# Minibinder variants against a Thioclava globin

The target is a globin domain-containing protein from Thioclava.

Target sequence: MTITEPLLPAERAARVKASAARLDFEDPSLFRDAFARLFAVHPELDQVLPNSEGGQQLKYAAMMEVILSTLDPPEEQELELPGLGQMHVLFGAEPDYYTWLSEAVIAGLAAKLGDHWTPELAADWAELFSLVSAQMMAGAAALEDQL

Starting binder: REYRVPVSVDVDEKTGELIIRPEPVTVEEFWDQVDRVFDFYDEHGTPRQKRLGAILFLLAFFAQIRAYRNQ

Structure prediction before any mutation:
């Protein structure tokens, strides 16, 4: 299985990369603020999801590096998203989980980027998360068809 | 009625290889396993292995949500 094209067109990928360069994904306040927004919409999740205190920020930063790596040419990527999606079928991942997480992270990015956050950039990030989740769900569907 | 993750994970510290077994574990056990794998790869892993650790963290994150919803 081979991904032959980057998920985003080069112009959109460049805007996302430029905005990411302004951020410190190891900054605990980024994900603390993102999850605070998530819990405002889904308060039941506050009791079951790990907080970023105690060093979880490195794991969130690593997760963002995975997502951003999908902007690189396919031959430079070190991860295949359909394979990750196949693992998620074993865990019962649902489309709503991806949507909830992406909306919260995007809101946190908007807060950190301030005046640099534009409607165009917001659409670029939303499309990136949408395409990543679509790739993962496609891999999950392919696994279920083989069973 | 308690959700169980259908696999367990570990890392072979001699080879760096991810070990996946069809051994159902609780979400709490899966978190502990993922933490160990992530920490090992963060300290000793190749860039690909470090990303695999991050992916396992994401999986544990979704497993926790699934366990909550199934209660």
């Amino acid at each position: 299985m081979t991904i032959t094209e980057p998920l985003l067109p080069a112009e959109r990928a460049a805007r996302v990369k430029a905005s990411a360069a302004r951020l410190d994904f190891e900054d605990p306040s980024l994900f603390r603020d993102a999850f605070a927004r998530l819990f405002a919409v889904h308060p039941e999740l506050d009791q079951v999801l790990p907080n970023s205190e105690g060093g979880q920020q490195l794991k969130y930063a690593a997760m963002m590096e995975v997502i951003l790596s999908t902007l690189d040419p396919p031959e430079e990527q070190e991860l295949e998203l359909p394979g990750l999606g196949q693992m998620h079928v074993l865990f019962g991942a649902e489309p709503d989980y991806y949507t909830w997480l992406s909306e919260a992270v995007i809101a946190g990015l908007a807060a950190k980027l301030g005046d640099h956050w534009t409607p165009e950039l917001a659409a670029d990030w939303a499309e990136l998360f949408s395409l990543v989740s679509a790739q993962m769900m496609a891999g999950a569907a392919a696994l279920e068809d083989q069973l | 009625r308690e959700y169980r993750v259908p696999v367990s994970v570990d890392v072979d510290e001699k080879t760096g290889e991810l070990i996946i077994r069809p051994e159902p574990v609780t979400v709490e056990e899966f978190w502990d396993q993922v933490d160990r794998v992530f920490d090992f790869y963060d300290e000793h892993g190749t860039p690909r292995q470090k990303r695999l650790g991050a992916i396992l963290f994401l999986l544990a994150f979704f497993a926790q949500i699934r366990a909550y919803r199934n209660q």

All structures and changes in binding described here are computed predictions, not measurements.

## The middle of helix 2

The first design carries F57W, a larger aromatic ring in the binder's second helix. Its parent, the starting binder, cannot be placed reliably on the target, so the partners of F57 are unknown. F57W has no clear effect on predicted binding. The new design's placement is also uncertain, and the swap is dropped.

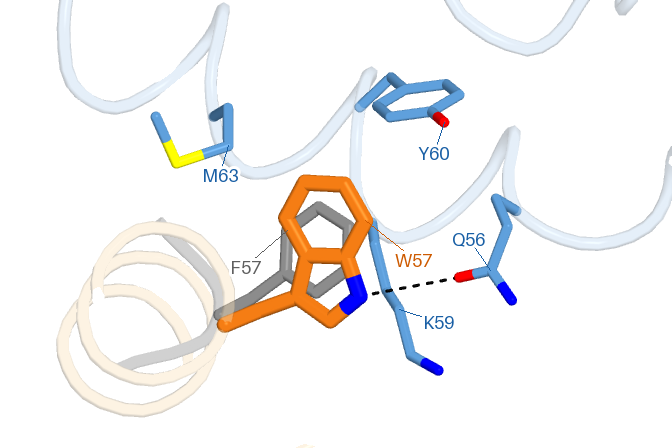
Binder swap F57W near target Q56, K59, Y60 and M63, with the old side chain in gray, the new one in orange and target residues in blue. Here and below, any dashes link polar atoms that lie close in one sampled model; only those that persist from model to model count as bonds in the text.

I55V shortens a branched hydrophobic side chain on the same helix, again with no known partners. For mutant I55V, predicted binding stays about level. No trustworthy pose emerges to show what the valine touches, and I55 stays.

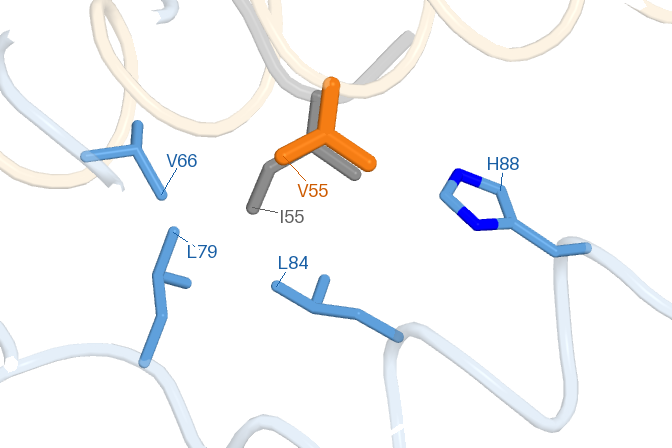
Binder swap I55V with target V66, L79, L84 and H88.

F57D returns to position 57 and replaces the ring with a short, negatively charged side chain. The computed consequence is essentially unchanged binding. The binder still has no settled placement, so the tie says little about which chemistry this position prefers. F57 stays.

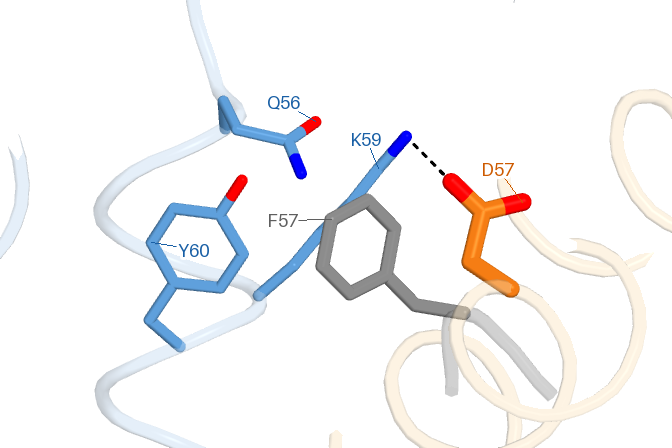
Binder swap F57D with target Q56, K59 and Y60.

L58Q puts a polar amide in place of the neighboring leucine, whose contacts are equally uncertain. The swap makes little difference to predicted binding. The model offers no dependable contacts to interpret, and the starting binder remains the parent.

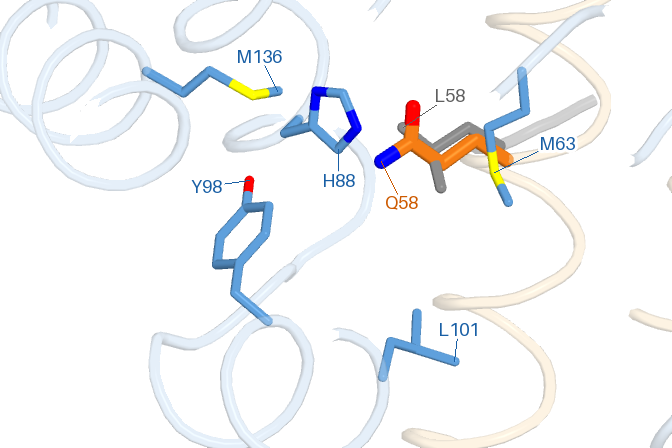
Binder swap L58Q with target M63, H88, Y98, L101 and M136.

## Toward the ends of helix 2, and across to helix 1

L52Q+R66A makes an early position in helix 2 polar and removes a long, positively charged side chain from a late one. Neither old residue has assignable contacts. In this mutant, predicted target binding is enhanced, and the binder takes up a well-defined pose.

Binder Q52 lies against target E80 and hydrogen bonds to it, while binder A66 rests on target Y97. The hydrogen bond may help, or alanine may fit beside the aromatic ring where arginine cannot. This design alone cannot separate the two, and both swaps pass into the new parent.

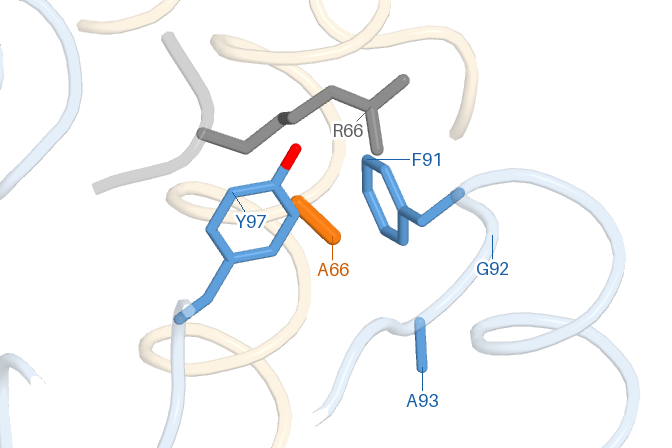
Binder swap R66A with target F91, G92, A93 and Y97, the old binder laid onto the new pose.

Q52K replaces the glutamine that hydrogen bonds to target E80 with a lysine. The predicted consequence is preserved binding. K52 only grazes target E80 and L84, and no salt bridge forms despite the opposite charges of lysine and glutamate. The hydrogen bond appears dispensable, but with nothing gained the parent keeps Q52.

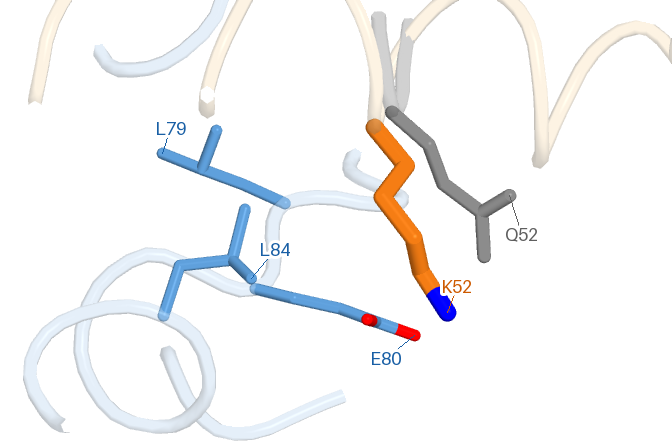
Binder swap Q52K with target L79, E80 and L84.

A63M lengthens a small helix 2 residue that touches target F91. The swap has no appreciable effect on modelled binding. The methionine reaches target M87 and H88 as well as F91, and binder I65, Y68 and N70 pick up target L49, L45 and Y97, respectively. There seems to be room for a flexible side chain here, but little reward for filling it. A63 stays.

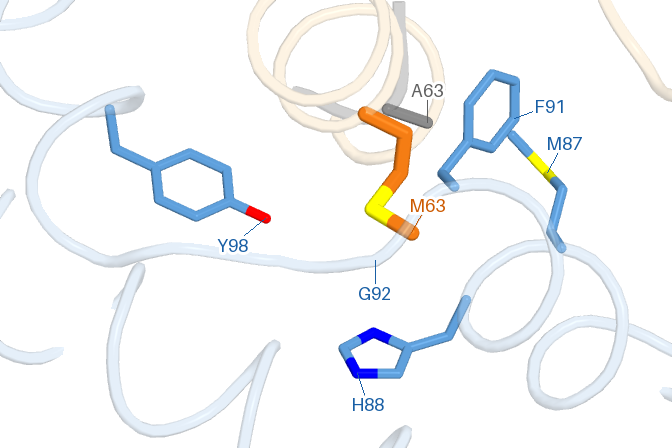
Binder swap A63M with target M87, H88, F91, G92 and Y98.

F38W enlarges a helix 1 ring that lies against target K59 and A62. For mutant F38W, computed binding is preserved. The tryptophan meets target L58 and K59, while that lysine loses its contact with binder D35 and its salt bridge to binder D39. The larger ring may simply trade some interactions for others, and it is not carried forward.

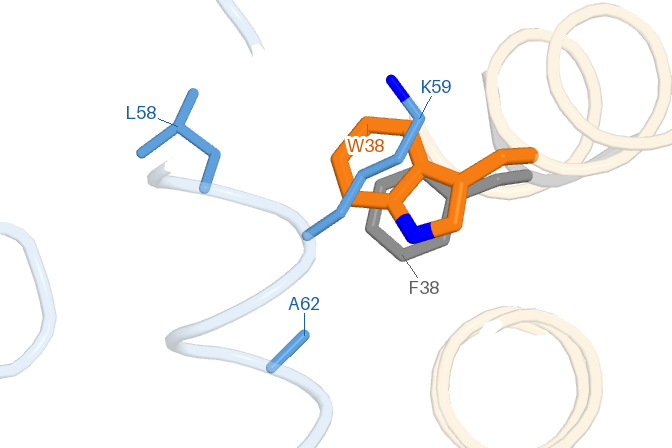
Binder swap F38W with target L58, K59 and A62.

Q52L restores the starting leucine, removing the amide that bonds to target E80. The result is about the same predicted binding. L52 leans on target L84 instead. Binder I20 shifts from target G83 to L90, and binder F30 leaves target M87.

This design differs from the starting binder only by R66A, so that swap most likely accounts for the earlier gain. The parent retains Q52.

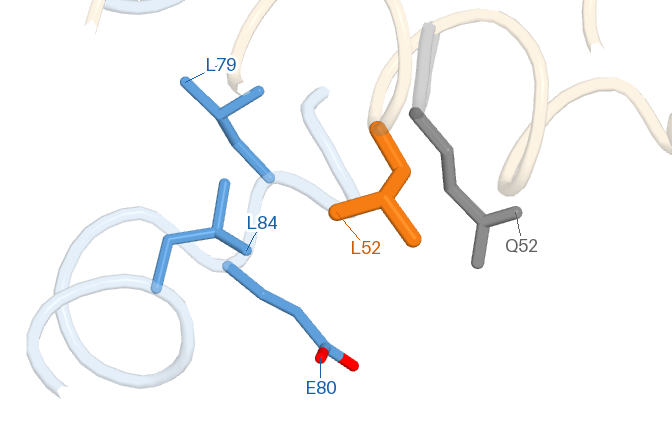
Binder swap Q52L with target L79, E80 and L84.

## Along the contact surface of helix 2

F61L replaces a ring that sits among target F35, L49, P50 and Y60 with a smaller aliphatic side chain. F61L improves predicted binding. The leucine nestles against target P50 and L101. Elsewhere, binder R51 gains a salt bridge to target E78, and binder I65 meets target L49.

Leucine keeps the position hydrophobic and may suit the shape of the site better than a rigid ring, letting the rest of the helix settle. This design becomes the parent.

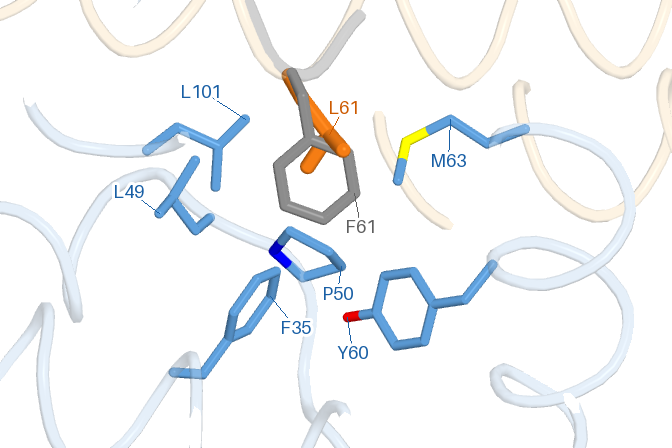
Binder swap F61L with target F35, L49, P50, Y60, M63 and L101.

L59A cuts back a leucine that contacts target L84 and H88. Its computed consequence is preserved binding. The alanine keeps only L84, while binder I20 loses target G83 and binder I65 loses target L49. The contacts do not explain why these losses cost so little. L59 stays.

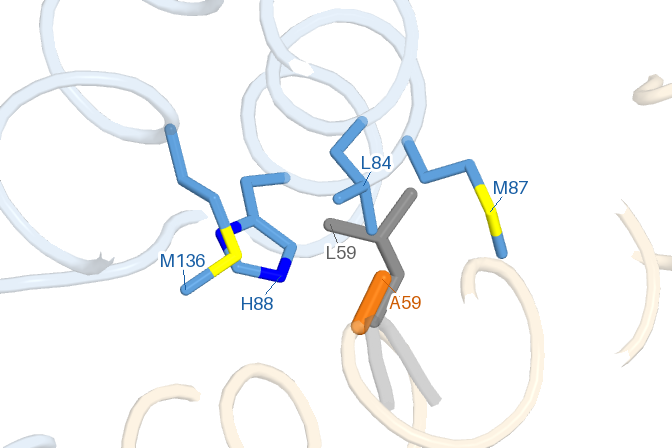
Binder swap L59A with target L84, M87, H88 and M136.

Q52I puts a branched hydrophobic residue in place of the glutamine, which in the current parent rests on target L81. The swap leaves predicted binding about where it is. I52 merely brushes target E80, binder R51 loses its salt bridge to target E78, and binder L56 parts from target L84. Position 52 probably contributes little, since polar, charged and hydrophobic residues all fare alike. The parent is unchanged.

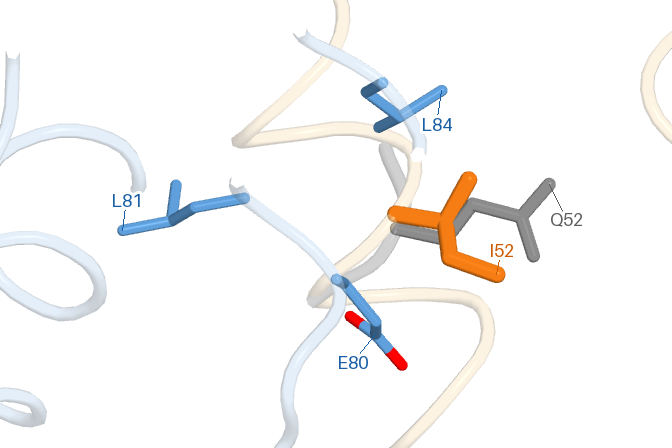
Binder swap Q52I with target E80, L81 and L84.

F62V shrinks a residue whose ring presses against target Y98 and M136. In mutant F62V, modelled target binding is enhanced. The valine keeps Y98 and gives up M136. Binder D35 gains a hydrogen bond to target Q56, and binder W31 loses target L49. Packing also shifts for binder L18, from target L84 to L81, and for binder R51, from target E78 to V66.

Such scattered changes suggest that the binder reseats itself once the ring is gone, perhaps because phenylalanine crowds this site. F62V joins the parent.

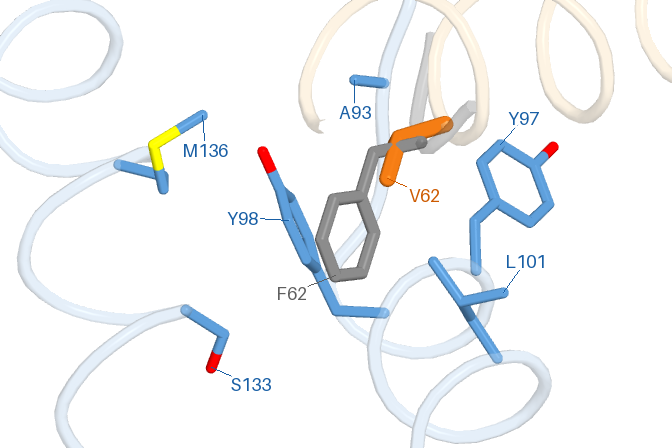
Binder swap F62V with target A93, Y97, Y98, L101, S133 and M136.

## The C-terminal turns and flanks of helix 2

R69A removes an arginine that forms a salt bridge with target E44 and lies along target Y97 and W100. The predicted result is preserved binding. Alanine still touches both rings, though the salt bridge is gone.

Other contacts shift in both directions: binder W31 regains target L49 and binder L56 meets target M87, for example, while binder D35 loses its hydrogen bond to target Q56. The salt bridge may be worth little, as is common near solvent, or the new packing may offset its loss. R69 stays.

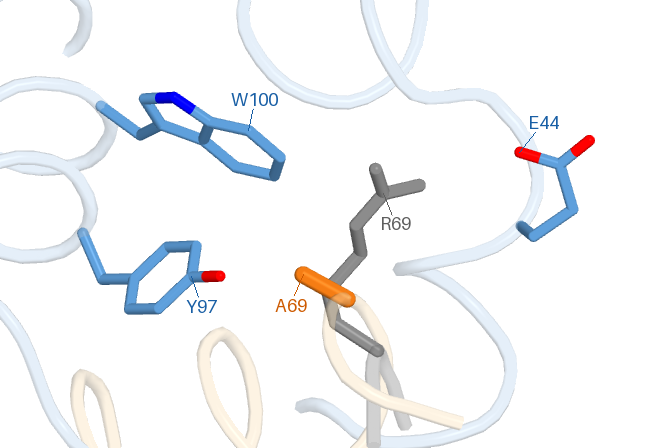
Binder swap R69A with target E44, Y97 and W100.

Q64G deletes a side chain that only skims target V48 and L49. Q64G improves computed binding. The glycine makes similarly faint contact, but binder Y3 now reaches target Q47, binder V7 meets target M87, and binder V62 adds target Y97. Binder L61 loses target Y60, and binder N70 loses a hydrogen bond to the backbone of target G92.

The local contacts do not explain the gain, and glycine usually destabilizes a helix. One possibility is that clearing a polar group away from a hydrophobic patch lets the binder sit more comfortably. The swap is carried into the parent.

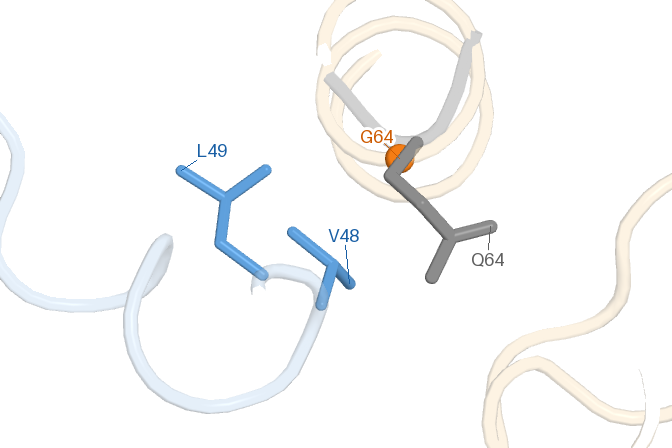
Binder swap Q64G with target V48 and L49.

F57I+A63G trims a ring that lies against target K59, Y60 and M63, along with the alanine that touches target F91. The pair has no clear effect on predicted binding. I57 keeps the ring's partners, while G63 scarcely reaches target F91. Binder V9, F30 and L58 gain target M87, F91 and I67, respectively, but binder L61 loses target P50 and binder I65 loses target L101.

Both swaps may be neutral, or their effects may cancel. Neither is kept.

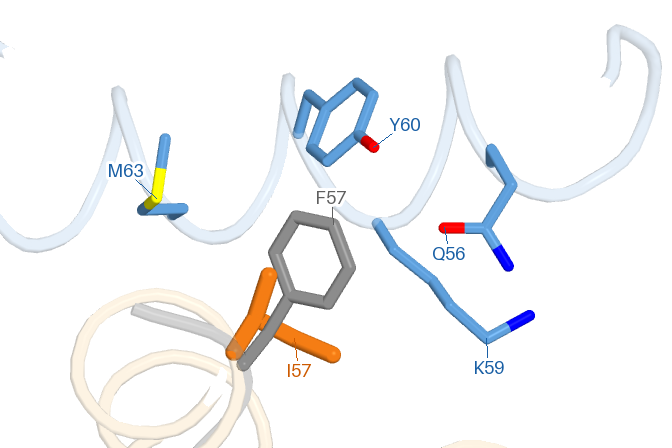
Binder swap F57I with target Q56, K59, Y60 and M63.

## The whole interface

The best design overall is L52Q+F61L+F62V+Q64G+R66A. It is predicted to bind far better than the starting binder, and its interface is modelled with confidence.

Final binder: REYRVPVSVDVDEKTGELIIRPEPVTVEEFWDQVDRVFDFYDEHGTPRQKRQGAILFLLALVAGIAAYRNQ

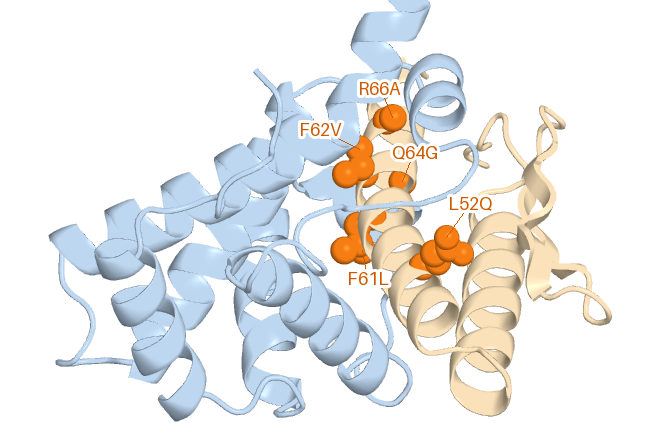
The final complex, with the target in pale blue, the binder in pale orange and the side chains that differ from the start as orange spheres.

The predictions favor a largely hydrophobic helix 2 with modest side chains at a few positions. These are leucine at 61 against target L49, P50, M63 and L101, valine at 62 against target Y97 and Y98, and alanine at 66 against target F91 and Y97. Glycine at 64 is preferred to glutamine, for less certain reasons.

Binder I55, F57, L58, L59 and I65 extend this nonpolar surface, although alanine is tolerated at 59, and positions 55 and 58 are tested only without a reliable pose. Outside the helix, binder V5, P6 and V7 cover target F91. Charged residues complete the modelled interface, with binder D35 and D39 pairing with target K59, and binder R48 with target E80.

The predictions argue against arginine at binder position 66 and phenylalanine at 61 or 62. They show no reward for added bulk at 38 or 63, and no need for a hydrogen bond at 52 or a salt bridge at 69. For this target, they favor a compact hydrophobic helix over larger side chains that simply touch more residues.